The target is a bacterial protein of the nucleotidyltransferase family, and the binder is an antibody Fv.

Target sequence: MALQADFRDLLEVFDEEGVEYLLIGGYAVAFHARPRMTKDLDLWIAASATNRSRVERALVRFGAPSKIIETFRGAAIDEIVYIGSPPVRVDLLQQIPGIEFEEAYGRRLAGQWEGVPVSVISREDLIRAKRAAGRPQDLLDAEILEKLG

Starting binder: VH: DVQLQESGPSLVKPSQTLSLTCSVTGDSVTSDKWSWIRKFPGNRLEYMGYVILEGLTLYNPSLKSRISITRDTSKNQYYLDLNSVTTEDTATYYCANLRNGYWGQGTLVTVSA VL: DIVLTQSPATLSVTPGNSVSLSCRASQSVRSLFHWYQQKSHESPRLLIKYANELHSGIPSRFRGRGRGTRFRLSINSVETEDFGMYFCQQSWSAYPTFGGGTKLEIK

Modelled complex:
């Protein structure tokens, strides 16, 4: 069952390179509330030059195509970098609405995915981000996070 | 009808690993959060951690790297490993699904030389 | 960690009388708050979920109320089967925490 071996492999390399990131999105909702179907692995990364260098090294070790690595190098802070395609797609974000990375990272949870350490956004920060984003699915997720434990 | 049953040793020596199994019937270990909780002498309850659908786990920070919760979906079981135990790990251990109020009967594990 | 403080530690009551147990959270848990009963040599039994929802099979003499940081469990007309330990639990934070318990005992 390892849900997606590529997700686990990427997270393992991120951990080994010391990448600062937070698991967000659908997998974070499942982590805090209850499982729901989700396909993309959404990772919010620190935008510092040091961390971006760590991400680049991790992507090289992971075996990401050189085109994707160059796209990452050139990405603006508000651009999402997509790695792979459905059903094995990773979304790298450098910002999300409503929260600053350093604050959210300080409140991170230390989870594991089949033995690989994973940094997870806190429930409260995830609710704040979902409400700030405001799309219908985001508001549903915020409601689930408020009411299910 | 959902039932949870803990199994494993009742006595473990200091520095060894405490290993417990929870067998779940009537529901799938992939359907919700499945937890380990322990009750110390003196009635203090401590949440130890959980595992969910894709094998994501969260552990109580007080247990640091000593704890591992895993599952076997083909057997519909999940497991607790607690490394490097001391006499302070003596407790009754429960597997549980807190959202639905399902608890095993509990198993007393004594850590003693 | 969210600390739950239960009071009183022990409550002695004559069957037929009503009682109220308190639990205070160190920070808001919204309504993600639950009550359990545990008798000697038994597993915890869920009584109230989400502050005020009576769990299936639990007698209506049990009632929960509260929101945020202050919660109460009431038992109208205590019966002899109600004696034992009562624990509060929150599920707002990443991992739940439990209160220290209130022992309900016969006067």
């Amino acid at each position: 069952m390892a849900l997606q071996a590529d997700f686990r492999d990427l997270l393992e390399v991120f951990d080994e390179e010391g990448v600062e990131y937070l698991l967000i999105g659908g997998y974070a909702v499942a982590f805090h509330a209850r499982p729901r179907m989700t396909k993309d692995l959404d990772l919010w990364i620190a935008a510092s030059a040091t961390n971006r260098s760590r991400v680049e090294r991790a992507l090289v070790r992971f075996g990401a195509p050189s085109k994707i690595i160059e796209t990452f190098r050139g990405a603006a802070i508000d651009e999402i970098v997509y790695i792979g395609s459905p059903p094995v797609r990773v979304d790298l974000l450098q910002q999300i609405p409503g929260i600053e990375f350093e604050e959210a990272y300080g409140r991170r949870l230390a989870g594991q995915w089949e033995g690989v350490p994973v940094s997870v956004i806190s429930r409260e920060d995830l609710i704040r981000a979902k409400r700030a984003a405001g799309r219908p699915q985001d508001l549903l997720d915020a409601e689930i996070l408020e009411k299910l434990g | 009808d959902v039932q949870l049953q803990e199994s494993g040793p009742s006595l473990v020596k200091p520095s060894q690993t405490l290993s417990l199994t929870c067998s779940v019937t009537g529901d799938s270990v992939t359907s919700d959060k499945w937890s380990w909780i322990r009750k110390f002498p003196g009635n203090r309850l401590e949440y130890m951690g959980y595992v969910i659908l894709e094998g994501l786990t969260l552990y109580n920070p007080s247990l640091k790297s000593r704890i591992s919760i895993t599952r076997d979906t083909s057997k519909n079981q999940y497991y607790l490993d607690l490394n490097s135990v001391t006499t302070e790990d003596t407790a009754t251990y429960y597997c549980a699904n807190l959202r639905n109020g399902y608890w095993g009967q509990g198993t007393l594990v004594t850590v003693s030389a | 960690d969210i600390v739950l403080t239960q009071s009183p530690a022990t409550l002695s009551v004559t069957p037929g009388n009503s009682v109220s147990l308190s639990c205070r959270a160190s920070q808001s848990v919204r309504s993600l708050f639950h009550w359990y009963q545990q008798k000697s040599h038994e597993s915890p039994r869920l009584l109230i979920k989400y502050a005020n929802e009576l769990h299936s099979g639990i007698p209506s003499r049990f009632r929960g109320r509260g929101r945020g940081t202050r919660f109460r469990l009431s038992i109208n007309s205590v019966e002899t089967e109600d004696f034992g330990m009562y624990f509060c639990q929150q599920s707002w934070s990443a991992y739940p925490t439990f209160g220290g318990g209130t022992k309900l005992e016969i006067k």

The site spans a helix and loop from Tyr27 to Pro35, a strand and loop from Leu109 to Glu114, a helix bearing Arg123 and Glu124, and the chain's end, Glu146 to Gly149. Binder residues carry H: (heavy) or L: (light) and are numbered sequentially along each chain; target residues have no prefix. The parent sequence is the best design so far. All structures and binding effects here are computed predictions, not experimental findings.

## Design 1

Do H:p.Tyr50Phe, H:p.Thr57Ala, H:p.Leu58Glu and H:p.Tyr59Asp strengthen or weaken the predicted complex? They weaken it greatly, leaving no reliable pose.

In the parent, H:Tyr50 hydrogen-bonds to the Phe31 backbone, H:Leu58 lies against that residue, and H:Thr57 and H:Tyr59 hold Gln112. Losing hydroxyls while adding charges beside an aromatic ring is plausibly costly, though no substitution is tested alone.

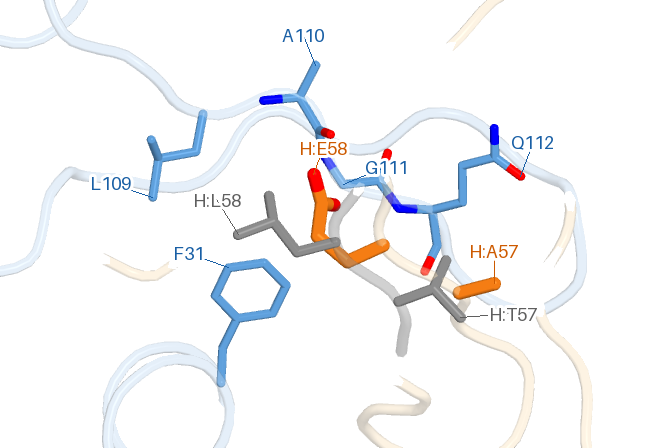
H:p.Leu58Glu and H:p.Thr57Ala overlaid on the parent's pose near Phe31 and Gln112, with old side chains gray, new ones orange and target residues blue. The close-ups each come from a single predicted structure, whose polar contacts are dashed; the text follows the consensus of the predictions, so the two can differ.

## Design 2

Is the target predicted to be bound less tightly after H:p.Asp32Ile, H:p.Glu54Met, H:p.Thr57Tyr and L:p.Tyr50Ala? Yes, much less tightly, with no dependable placement.

H:Asp32 only grazes Pro35 in the parent, but H:Glu54 rests on Leu3, Tyr27 and Trp113, and L:Tyr50 covers Leu148. Alanine probably leaves that leucine exposed, while tyrosine may crowd Gln112.

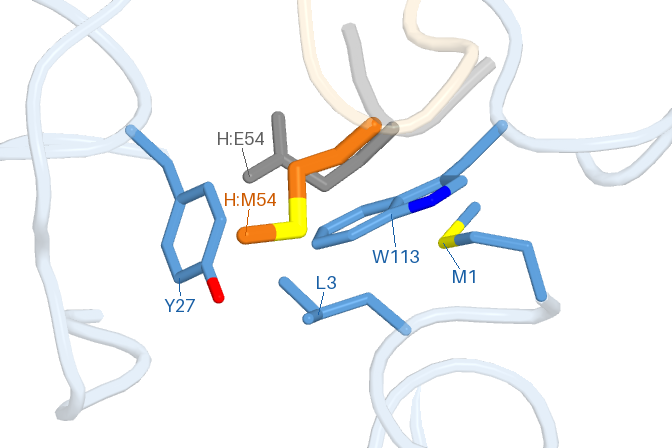
H:p.Glu54Met overlaid on the parent's pose near Leu3, Tyr27 and Trp113.

## Design 3

True or false: H:p.Leu53Met, L:p.Phe33Leu and L:p.Asn52Asp strengthen predicted binding. False; it is essentially unchanged.

Methionine meets Pro35 just as leucine does, and neither light-chain position steadily touches the target before or after. The parent sequence stays.

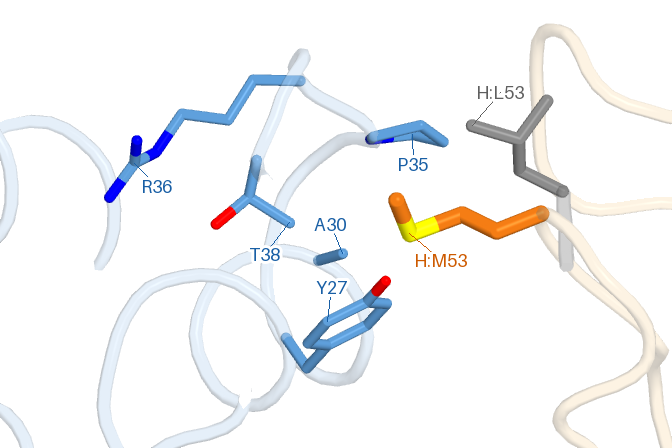
H:p.Leu53Met beside Tyr27 and Pro35.

## Design 4

Do H:p.Leu58Asn and L:p.Leu32Glu make the modelled binder stickier? No, less sticky.

H:Asn58 still touches Phe31. L:Glu32 gains a salt bridge with Arg123 but gives up leucine's packing against Lys147 and Leu148, while L:Arg30 switches from Glu146 to Glu124 and L:Trp92 leaves Ile127. The new ion pair apparently does not repay the lost nonpolar contact.

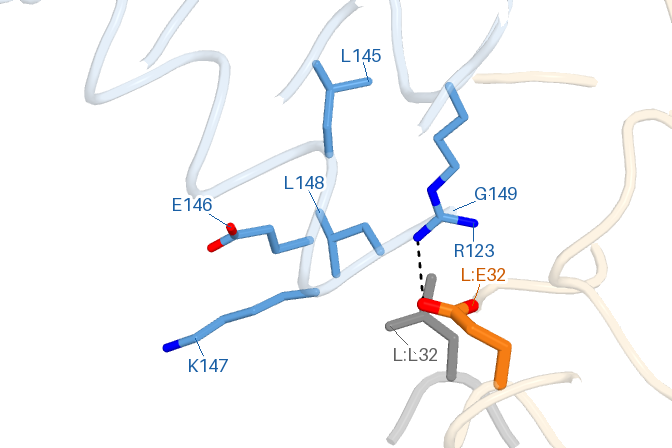
L:p.Leu32Glu with Arg123, Lys147 and Leu148.

## Design 5

Is the variant with H:p.Arg99Gln and L:p.Ser91Thr expected to outperform the parent at binding? Yes, it outperforms it and becomes the parent sequence.

H:Arg99 sits near Arg34, positive against positive. Neutral glutamine removes that likely repulsion and hydrogen-bonds to the Ala33 backbone. L:Thr91 keeps its backbone bond to Arg123 and adds packing and a hydrogen bond at Gly149. Either substitution could supply the gain.

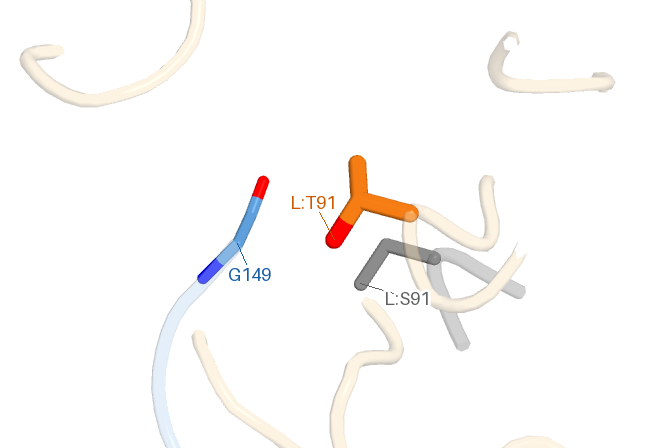
L:p.Ser91Thr next to Gly149.

## Design 6

Do L:p.Arg30Tyr and L:p.Thr91Ser strengthen or weaken the modelled complex? They weaken it severely.

L:Arg30 forms salt bridges with Glu124 and Glu146 in the parent, whereas uncharged tyrosine merely brushes Glu146. L:Ser91 loses Gly149 and scarcely reaches Arg123. Removing the positive charge from this acidic patch is a likely cause.

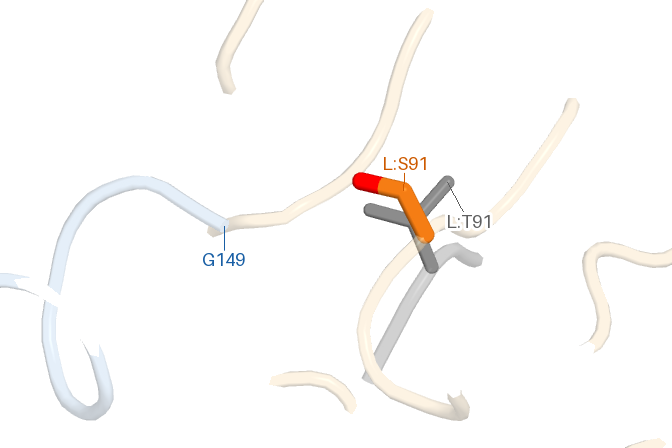
L:p.Thr91Ser next to Gly149.

## Design 7

Should we expect the target to be bound less tightly after L:p.Leu32Ile and L:p.Tyr50Phe? Yes, less tightly.

Isoleucine, branched nearer the backbone, keeps Lys147 but misses Leu148. Phenylalanine packs against both, yet lacks the hydroxyl for tyrosine's hydrogen bond to the Gly149 backbone. L:Thr91 loses its bond there too. Even conservative swaps seem to loosen the hold on the target's tail.

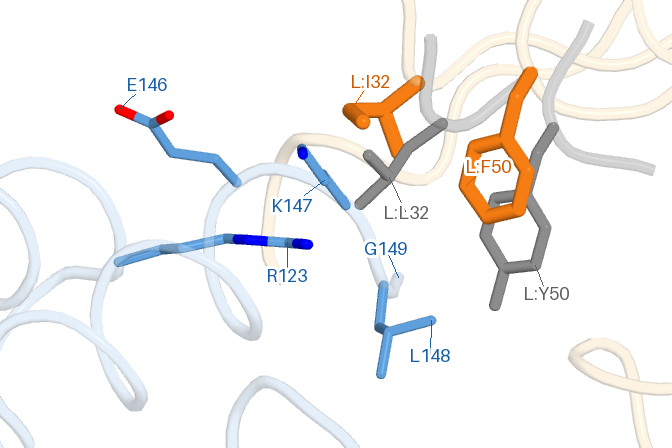
L:p.Leu32Ile and L:p.Tyr50Phe against Lys147, Leu148 and Gly149.

## Design 8

True or false: H:p.Leu56Met, L:p.Arg30Gly, L:p.Thr91Ser and L:p.Ser93Asp improve computed binding. False; it gets weaker.

H:Met56 extends leucine's contact with Trp113 to Tyr27 and Phe31. Glycine, however, forfeits the salt bridges of L:Arg30, and L:Ser91 drops the hydrogen bond to Gly149. L:Asp93, like the serine before it, makes no lasting contact. The light-chain losses may mask useful heavy-chain packing.

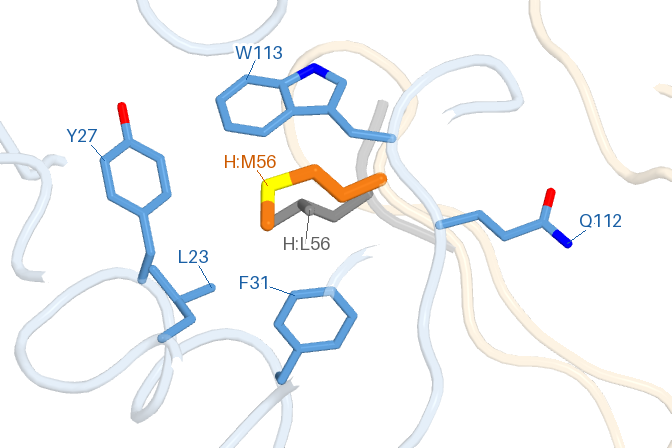
H:p.Leu56Met among Tyr27, Phe31 and Trp113.

## Design 9

Do H:p.Leu58Phe, L:p.Leu32Phe and L:p.Tyr50Phe make the binder stickier in the prediction? No, far less sticky, and its pose becomes uncertain.

Rigid rings replace the leucines that fit against Phe31 and against Lys147 and Leu148, and the hydroxyl facing Gly149 disappears again. Crowding is possible, but without a trustworthy structure it remains a guess.

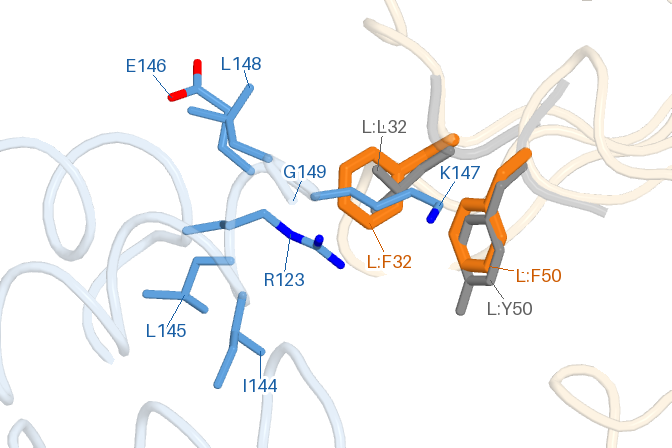
L:p.Leu32Phe and L:p.Tyr50Phe near Lys147, Leu148 and Gly149.

## Design 10

Is the variant with H:p.Lys33Trp, L:p.Arg30Tyr, L:p.Trp92Tyr and L:p.Ala94Val predicted to outperform the parent? No, it underperforms by a wide margin and finds no convincing pose.

In the parent, H:Lys33 hydrogen-bonds to the backbone of Phe31, His32 and Ala33, an arrangement suited to an amino group on a slender chain. L:Trp92 spreads over Arg123, Glu124 and Ile127, L:Ala94 touches Leu109, and L:Arg30 pairs with the glutamates. With all these disturbed, the cause cannot be isolated.

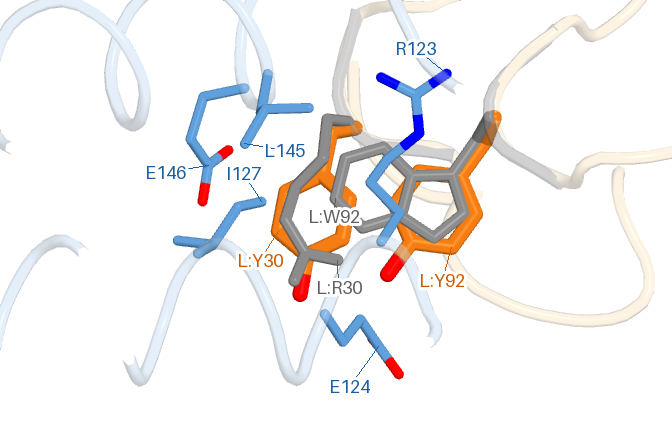
L:p.Trp92Tyr and L:p.Arg30Tyr overlaid on the parent's pose near Arg123, Glu124, Ile127 and Glu146.

## Design 11

Do H:p.Ile52Met, H:p.Leu56Met and L:p.Asn52Ser strengthen or weaken the computed complex? They strengthen it, and all pass into the parent sequence.

H:Met52 retains Ala30 and Phe31 and adds Pro35. H:Met56 again reaches beyond Trp113 to Tyr27 and Phe31, now with L:Arg30 in place. L:Ser52 remains off the interface. Long, flexible, unbranched side chains appear to follow this uneven hydrophobic surface well.

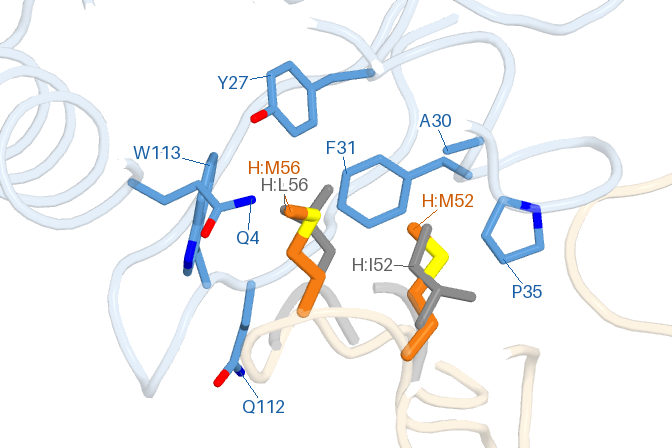
H:p.Leu56Met and H:p.Ile52Met with Tyr27, Ala30, Phe31, Pro35 and Trp113.

## Design 12

Will the modelled target be bound less tightly after H:p.Leu58His, L:p.Leu32Pro, L:p.Tyr50Phe and L:p.Tyr95Leu? Yes, far less tightly.

H:Leu58 and L:Tyr95 both lean on Leu109 in this parent; histidine touches Phe31 instead, and L:Leu95 loses steady contact. Proline keeps Lys147 but not Leu148 or Gly149, and L:Phe50 cannot bond to Gly149. The grip seems to loosen at both strand and tail.

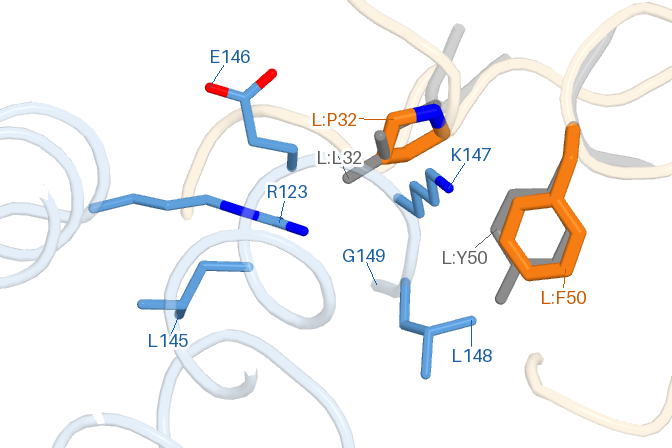
L:p.Leu32Pro and L:p.Tyr50Phe facing Lys147, Leu148 and Gly149.

## Design 13

True or false: H:p.Met56Val, H:p.Leu58Asn and L:p.Arg30Lys strengthen modelled binding. False; it gets much weaker, and no pose is credible.

Valine is probably too short to span Tyr27, Phe31 and Trp113, and polar asparagine is a poor partner for Leu109. Lysine preserves the charge facing Glu146, so that charge alone does not rescue this combination.

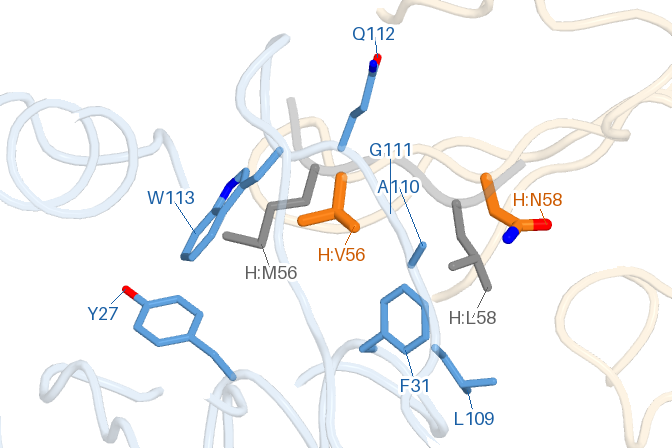
H:p.Met56Val and H:p.Leu58Asn near Phe31, Leu109 and Trp113.

## Design 14

Are H:p.Asp32Thr, H:p.Gly55Ser and L:p.Tyr50Trp expected to make the binder stickier? No, less sticky.

Threonine gives up the salt bridge that H:Asp32 now makes with Arg34. H:Ser55 keeps the backbone bond to Glu114 and adds packing there. L:Trp50 stays on Leu148, but its hydrogen bond moves from Gly149 to the Leu148 backbone. The lost ion pair or the bulkier ring could be responsible.

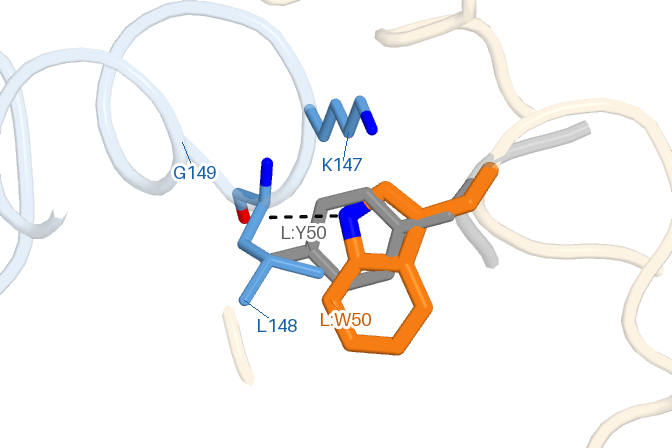
L:p.Tyr50Trp beside Lys147, Leu148 and Gly149.

## Design 15

Does the variant with H:p.Leu53Met, H:p.Gly55Glu, L:p.Thr91Ser and L:p.Pro96Ile outperform the parent at predicted binding? Yes, it does, and it becomes the parent sequence.

H:Met53 now reaches Tyr27 as well as Pro35, unlike in design 3. H:Glu55 keeps the backbone bond and packs against Glu114 despite their like charges. L:Ser91 preserves the bond to Arg123, so threonine is dispensable here. L:Ile96 has no steady contact, but neighboring L:Tyr95 gains a hydrogen bond to the Ala110 backbone, while L:Ala94 leaves Leu109. The credit cannot be divided among these substitutions.

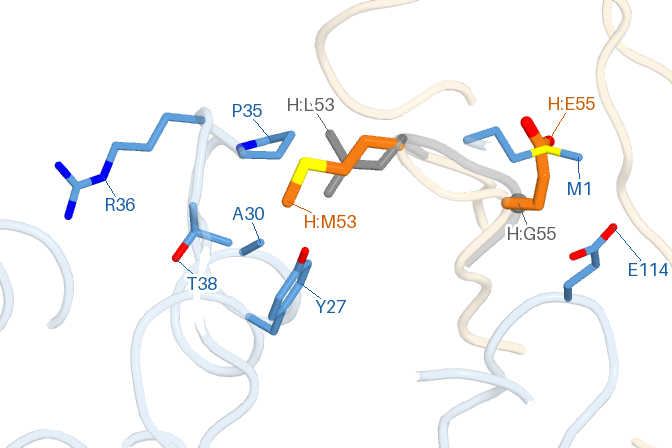
H:p.Leu53Met and H:p.Gly55Glu with Tyr27, Pro35 and Glu114.

## Design 16

Do H:p.Met52Phe and H:p.Met53Phe strengthen or weaken the predicted complex? They weaken it sharply.

H:Phe52 keeps Ala30 but loses Phe31 and Pro35, and H:Phe53 trades Tyr27 for Ala30. H:Lys33 and H:Tyr50 also stop packing against Phe31. Stiff adjacent rings probably cannot settle where methionines can.

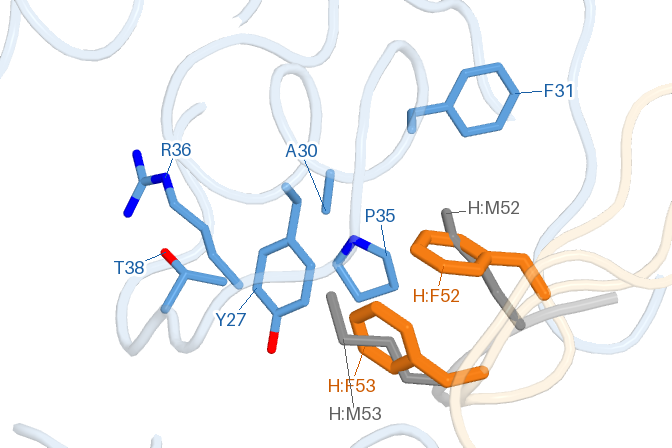
H:p.Met53Phe and H:p.Met52Phe near Tyr27, Ala30, Phe31 and Pro35.

## What the target wants

Design 15 is the best overall, predicted to bind far better than the starting antibody.

Its sequence: VH: DVQLQESGPSLVKPSQTLSLTCSVTGDSVTSDKWSWIRKFPGNRLEYMGYVMMEEMTLYNPSLKSRISITRDTSKNQYYLDLNSVTTEDTATYYCANLQNGYWGQGTLVTVSA VL: DIVLTQSPATLSVTPGNSVSLSCRASQSVRSLFHWYQQKSHESPRLLIKYASELHSGIPSRFRGRGRGTRFRLSINSVETEDFGMYFCQQSWSAYITFGGGTKLEIK

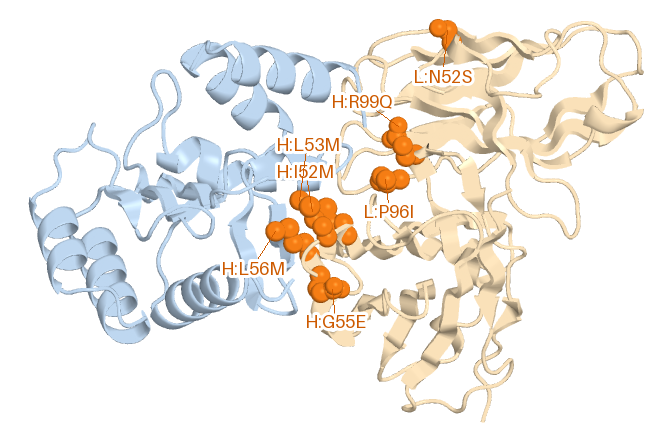
The whole final complex, with the target pale blue, the binder pale orange and side chains that differ from the start as orange spheres.

Because substitutions always come in groups, preferences at single positions are inferences. On the heavy chain, the predictions favor flexible hydrophobic side chains, H:Met52, H:Met53 and H:Met56, over the patch formed by Tyr27, Phe31, Pro35 and Trp113. They retain H:Lys33 and H:Tyr50 as hydrogen-bond donors to the backbone around Phe31, and H:Leu58 against Leu109. H:Glu55 and H:Thr57 pair backbone to backbone with Glu114 and Gln112. Near Arg34, acidic H:Asp32 and neutral H:Gln99 are favored.

On the light chain, the predictions favor L:Arg30 facing Glu124 and Glu146, L:Leu32 and L:Tyr50 against the tail, L:Trp92 over Arg123 and Ile127, and L:Tyr95 on Leu109. Either serine or threonine serves as residue L:91.

They disfavor paired aromatic rings in place of H:Met52 and H:Met53, and positive charge beside Arg34. Every design that replaces H:Leu58, L:Arg30, L:Leu32 or L:Tyr50 is predicted to bind more weakly, even when the replacement looks chemically similar.